The target was the bacterial putative restriction-modification system control element Bcll.

Target sequence: MNIVDIFSKNLKKYRLEKKLSQEKLAELCSFNRTYISSLERGIRTPSLKSIEIISEKLEIDVYLLFIK

Starting nanobody, numbered sequentially along the chain: EVQLVESGGGLVQPGGSLRLSCAASGFIIFLARMSWVRQAPGKGLEWVATITALLGRTDYVDSVKGRFTISRDNAKKSLYLQMNSLRAEDTAVYYCAKGFPRGGTYEYRGQGTLVTVSS

Predicted complex (target, then binder):
């Protein structure tokens, strides 16, 4: 399991804990909904900018996105 | 363990300047969301400024924009608040805090440093 897979699983985990749809999280981040879907499926690698924006909107420390 | 120790507070006249420091240990400051918050006598906790993890984007409460600057230095393991053009309403105990607020407070904050702005 690589770091992209860990990120994708944690993104979904913390999004669901916030009770957010992919569409709602994309709205909050000013992302396209298909971008959130692609990140959660592990088919796109997030930029540092995207990681920061996501962590801010989910209100979680960045490192939590990278812990198994 | 996370430890935060604020310093640099004191008595200053209106229009003056102070620089607060926060010594941080137990984590990499560059990888943490860090904030300054303050509590005036008899008041609740007020958010003042934040610097984001990673890219270090900054944000401020409107009443301090243009007067206060948050910064960090990873090599010195320190967070700073430069306060210029101080006003009486800036009088408060200032705390540095790590992470995101929960229920109007922060799990990790120091014991604070008192700033008094008075003639």

All structures and outcomes here are computed predictions, not measurements, and real binding may differ.

## Variant 1: L54K/F100I

The binder's Leu54, in CDR2, rested against target Ile51, Glu52 and Val62, while its Phe100, in CDR3, lay across Glu56, Glu59 and Ile60. With lysine and isoleucine in their places, the nanobody was predicted to bind far more weakly than the starting design, which remained the running best. No reliable pose emerged. Putting a charge against hydrophobic residues may have been costly, but so may losing the aromatic ring.

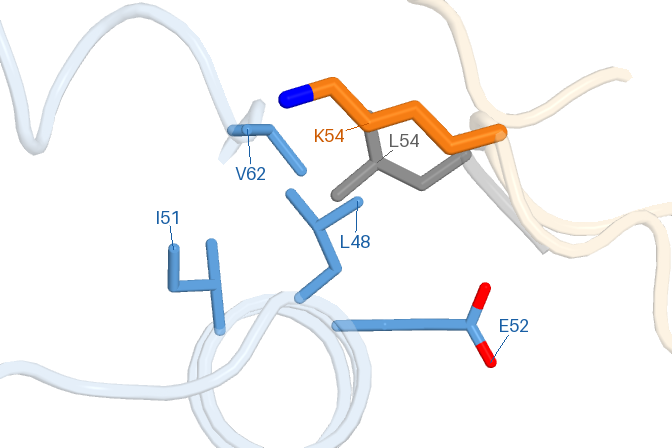
L54K overlaid on the earlier pose, with the old side chain gray, the new one orange, and target Leu48, Ile51, Glu52 and Val62 blue. Throughout, dashed lines are the polar contacts of just the one model drawn; only those that persist from model to model count as bonds in the text.

## Variant 2: A53K

Ala53 in CDR2 only grazed target Glu52 and Val62. Lysine here was predicted to weaken binding greatly and was dropped. The binder could not be placed with confidence; perhaps a long side chain had no room, despite the acidic residues nearby.

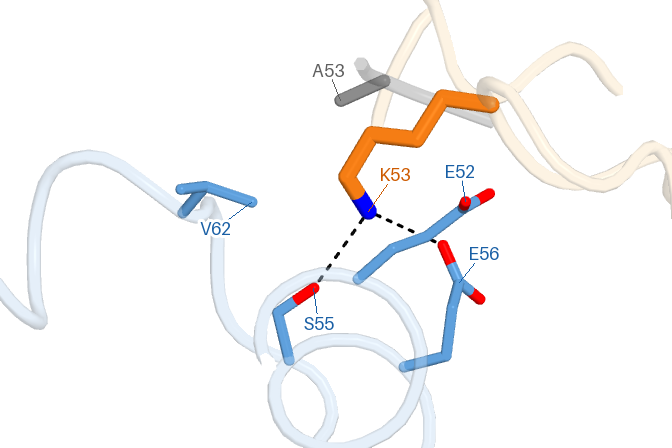
A53K with target Glu52, Ser55, Glu56 and Val62.

## Variant 3: R102Y

Arg102 in CDR3 hydrogen-bonded to the backbone of target Glu59. Tyrosine left predicted binding about the same, so arginine stayed. The ring found no lasting contact, suggesting that the original bond contributed little or was offset by small adjustments in CDR2.

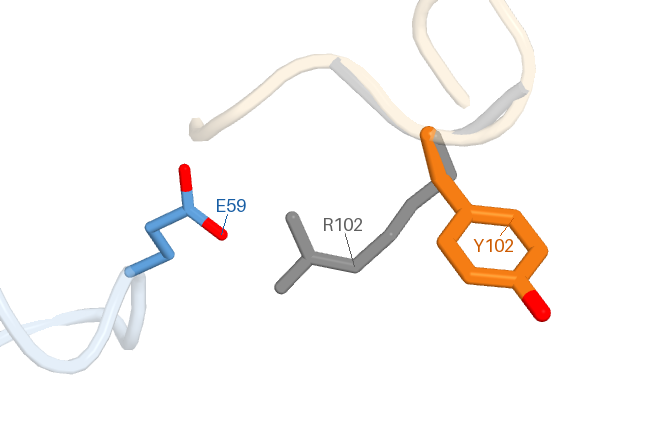
R102Y with target Glu59.

## Variant 4: L54D

This change put aspartate where the binder's Leu54 met target Ile51, Glu52 and Val62. The variant was predicted to bind much more weakly and was discarded. It had no dependable pose. Aspartate probably gave up hydrophobic contact while repelling Glu52, and both charged replacements were consistent with a preference for a nonpolar residue here.

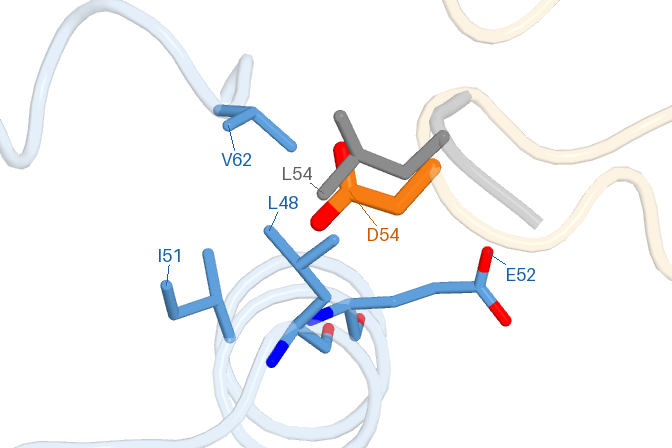
L54D overlaid on the earlier pose, with target Leu48, Ile51, Glu52 and Val62.

## Variant 5: G99R/R102G

In CDR3, Gly99 brushed target Asp61, and Arg102 bonded to the Glu59 backbone. Exchanging the two residues was predicted to weaken binding, and neither change was kept.

Arg99 leaned on Glu59, while Gly102 scarcely reached the target. The pose shifted: binder Pro101 engaged target Asp61 and Tyr63, but binder Arg33 and Thr52 lost packing against Glu56, as did Arg57 against Glu52. The rearrangement apparently cost more than it gained.

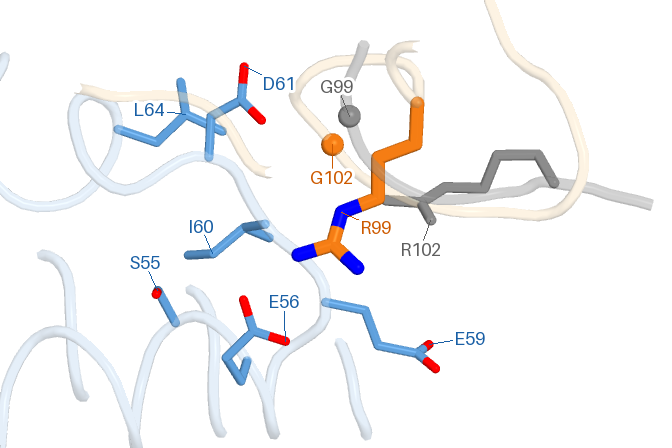
G99R/R102G with target Ser55, Glu56, Glu59, Ile60, Asp61 and Leu64.

## Variant 6: F100P

The binder's Phe100 covered target Glu56, Glu59 and Ile60. With proline there, the design was predicted to bind more weakly, so phenylalanine stayed. Pro100 still touched Glu59 and Ile60 but no longer Glu56, suggesting that its small ring covered too little surface. It may also have constrained the loop.

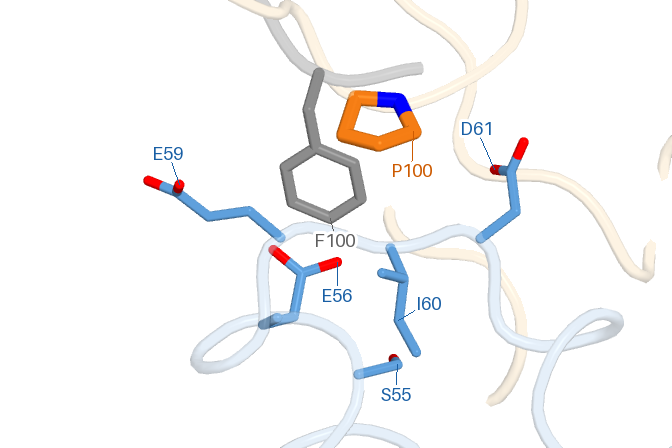
F100P with target Ser55, Glu56, Glu59, Ile60 and Asp61.

## Variant 7: R102F

Phenylalanine replaced the binder's Arg102, the hydrogen-bond partner of the target's Glu59 backbone. Predicted binding was essentially unchanged, and the running best stood. Like tyrosine, Phe102 made no steady contact, so this side chain seemed peripheral. Elsewhere, binder Arg57 lost its salt bridge to target Glu52, while the Leu54 backbone gained a hydrogen bond to it.

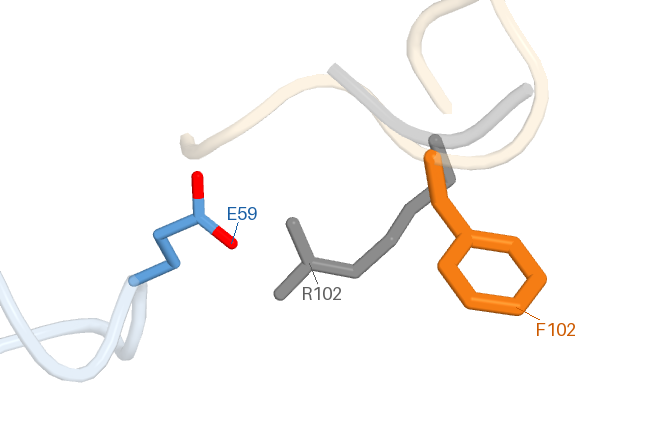
R102F with target Glu59.

## Variant 8: A53N/F100R

The binder's Ala53 lightly touched target Glu52 and Val62, and its Phe100 spanned Glu56, Glu59 and Ile60. Asparagine and arginine together were predicted to weaken binding sharply and were not retained. There was no trustworthy pose to inspect. Either change could have been responsible, since enlarging residue 53 and replacing Phe100 had each been unfavorable before.

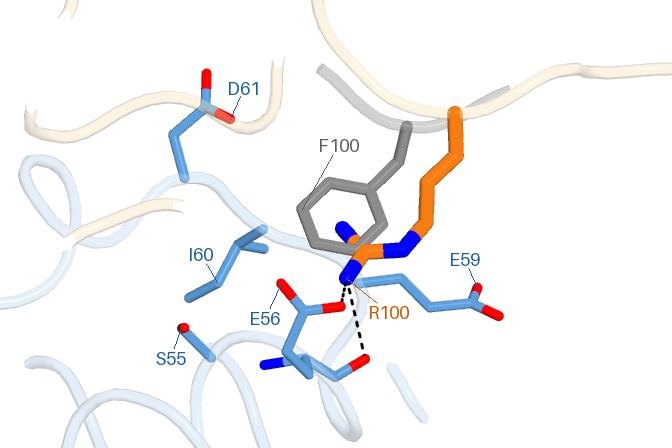
F100R with target Ser55, Glu56, Glu59, Ile60 and Asp61.

## Variant 9: L55I

Leu55 in CDR2 sat against target Lys49 and Glu52, with a backbone hydrogen bond to the latter. The isoleucine variant was predicted to bind more tightly and became the running best. Ile55 lost that bond but still touched both residues and also reached Leu48. Branching closer to the backbone may have suited this hydrophobic spot on the target helix.

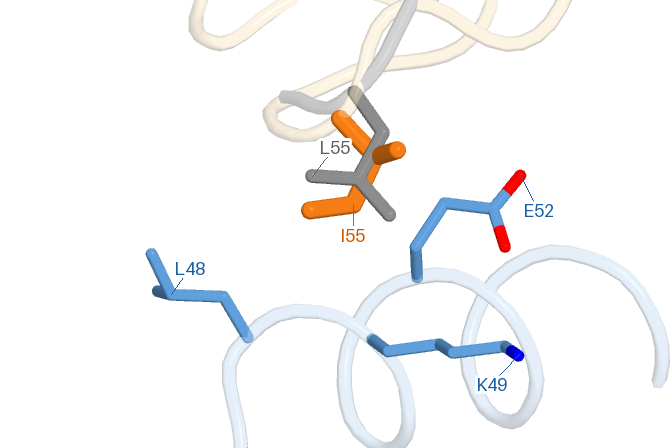
L55I with target Leu48, Lys49 and Glu52.

## Variant 10: I55F

The binder's new Ile55 contacted target Leu48, Lys49 and Glu52. Phenylalanine was predicted to weaken binding greatly, so isoleucine stayed. Phe55 kept Leu48 and Lys49 and traded packing against Glu52 for a backbone hydrogen bond, while neighboring Leu54 lost touch with target Ile51. In this setting, the bulkier ring may have pushed Leu54 out of position.

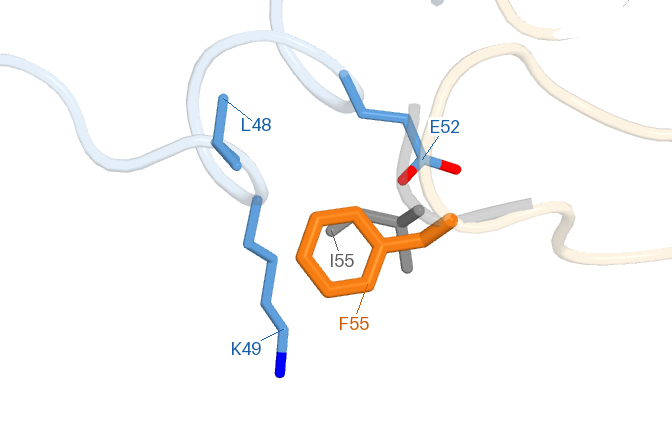
I55F with target Leu48, Lys49 and Glu52.

## Variant 11: I28P/L31G/T52R

In CDR1, Ile28 had no stable target contact and Leu31 only skimmed Val62. Thr52 in CDR2 hydrogen-bonded to target Glu52 and touched Glu56. Together, the three changes were predicted to strengthen binding, and all entered the running best.

CDR1 now lay against the target. Pro28 met Tyr63, as did binder Phe27 and Ala32, and Gly31 formed backbone-to-backbone hydrogen bonds with Val62 and Tyr63. Arg52 made salt bridges with Glu52 and Glu56. Proline and glycine plausibly reshaped the loop while arginine complemented the acidic helix, although this variant could not separate their contributions.

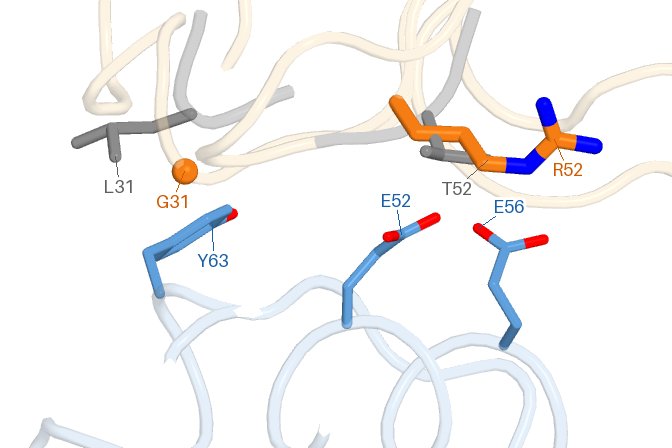
T52R and L31G with target Glu52, Glu56 and Tyr63.

## Variant 12: I55F/F100W

By now, the binder's Ile55 touched target Leu48 and Lys49, and its Phe100 covered Glu56, Glu59, Ile60 and Asp61. With both enlarged, the nanobody was predicted to bind more tightly, making it the running best.

Phe55 kept the same partners, and Trp100 extended its reach to Ser55, although binder Arg52 and Arg57 lost interactions with Glu52. Tryptophan's broader ring is a plausible explanation, but it was never tested alone. I55F had been unfavorable in variant 10, so either its effect depended on the surroundings or its cost was outweighed here.

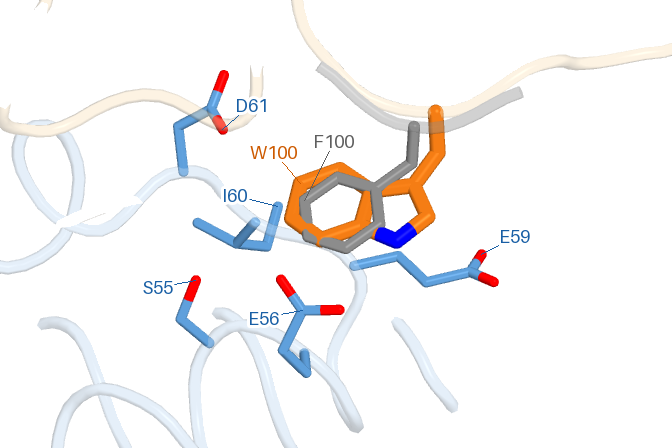
F100W with target Ser55, Glu56, Glu59, Ile60 and Asp61.

## Variant 13: R52K

The binder's Arg52 lay against target Glu56 and formed a salt bridge with it. Lysine made little difference to predicted binding, so arginine was retained. Lys52 touched Glu56 without the salt bridge, while binder Arg57 regained its bridge to Glu52, perhaps compensating.

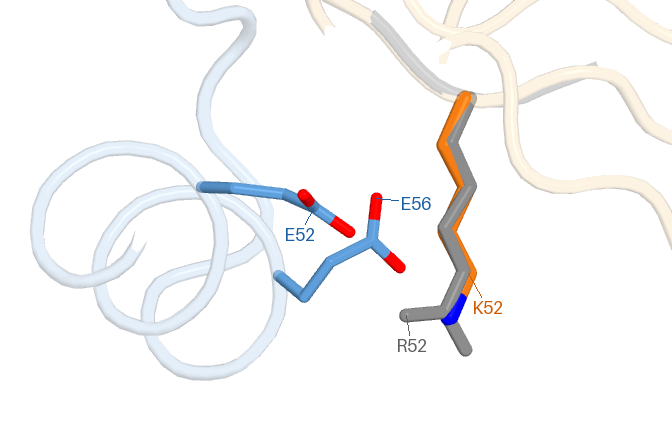
R52K with target Glu52 and Glu56.

## Variant 14: P28I

Pro28 in CDR1 rested on target Tyr63. Restoring isoleucine was predicted to weaken binding severely, and proline stayed. Ile28 found no steady partner, and the losses spread along the loop: Phe27 left Tyr63, Gly31 lost its hydrogen bond to Tyr63, and Ala32 left Asp61. This single reversal suggested that proline's rigidity helped position its neighbors.

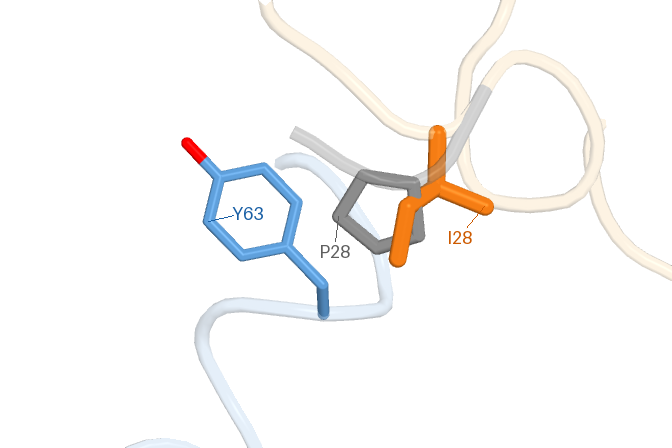
P28I with target Tyr63.

## Variant 15: R33L/R52K/W100S

The binder's Arg33, in CDR1, and Arg52 both formed salt bridges with target Glu56, and Arg33 also made a backbone hydrogen bond to Asp61. Its Trp100 covered Ser55, Glu56 and Glu59 through Asp61. The triple variant was predicted to bind far more weakly and was set aside. No convincing pose was found. Since R52K alone had been tolerated, suspicion fell on losing Arg33's charge, the large ring, or both.

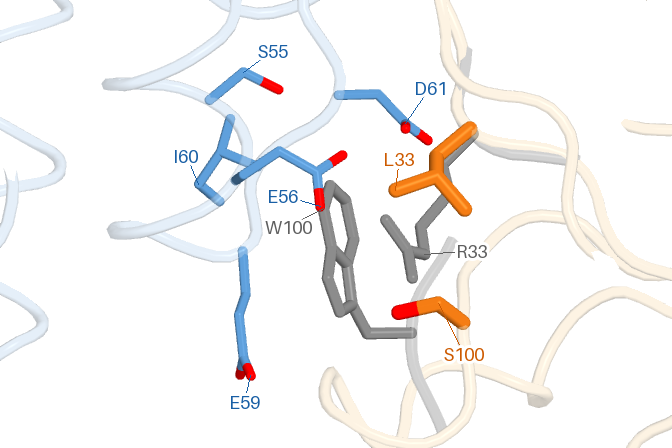
W100S and R33L overlaid on the earlier pose, with target Ser55, Glu56, Glu59, Ile60 and Asp61.

## Variant 16: G31L/R52S

The binder's Gly31 bonded to the backbone of target Val62 and Tyr63, while its Arg52 paired with Glu56. Leucine and serine in their places were predicted to weaken binding greatly, leaving the running best unchanged.

Leu31 preserved the backbone bonds and added packing, and Ser52 hydrogen-bonded to Glu52. However, Glu56 lost its salt bridges to both binder positions 33 and 52. That loss may have outweighed the gains, though the contacts alone did not settle which change was responsible.

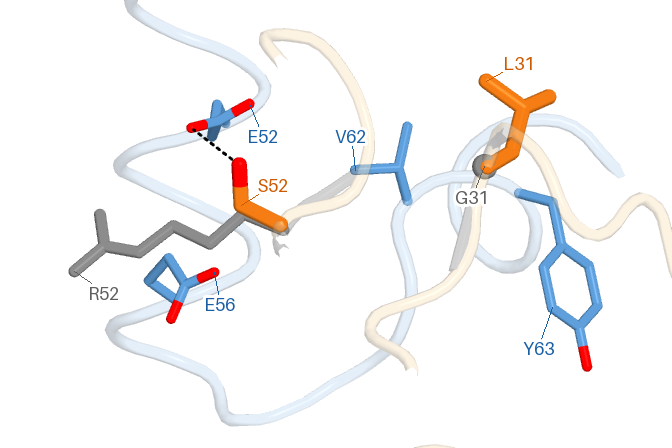
G31L/R52S with target Glu52, Glu56, Val62 and Tyr63.

## The resulting design

The overall best was variant 12, carrying I28P/L31G/T52R/L55F/F100W. It was predicted to bind far more tightly than the starting nanobody, with a confidently modelled interface.

Final sequence: EVQLVESGGGLVQPGGSLRLSCAASGFPIFGARMSWVRQAPGKGLEWVATIRALFGRTDYVDSVKGRFTISRDNAKKSLYLQMNSLRAEDTAVYYCAKGWPRGGTYEYRGQGTLVTVSS

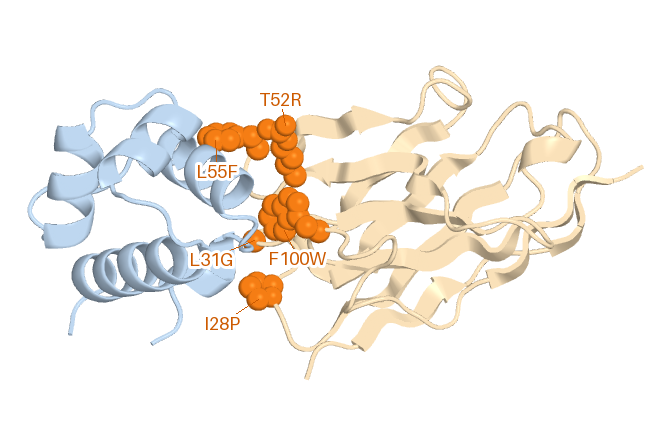
The final complex, with the target pale blue, the binder pale orange and side chains that differ from the start as orange spheres.

The predictions favored a CDR1 fitted against target Asp61, Val62 and Tyr63, with proline at binder position 28 and backbone hydrogen bonds from position 31, where glycine was not shown to be essential. Binder Lys98 also engaged Asp61 and Tyr63 but was never varied. Positive residues at 33 and 52 suited target Glu56, with arginine or lysine acceptable at 52, and a large aromatic at 100 suited the surface around Glu59 and Ile60.

In CDR2, the predictions favored a small residue at 53 and a hydrophobic one at 54 against target Val62. Position 55 carried a hydrophobic side chain against Leu48 and Lys49, though phenylalanine succeeded only alongside other changes. Position 102 tolerated aromatic replacements without benefit. The choices to avoid, by these predictions, were bulk at 53, charge at 54, a nonaromatic residue at 100, and removing Pro28 or the positive charges around target Glu56.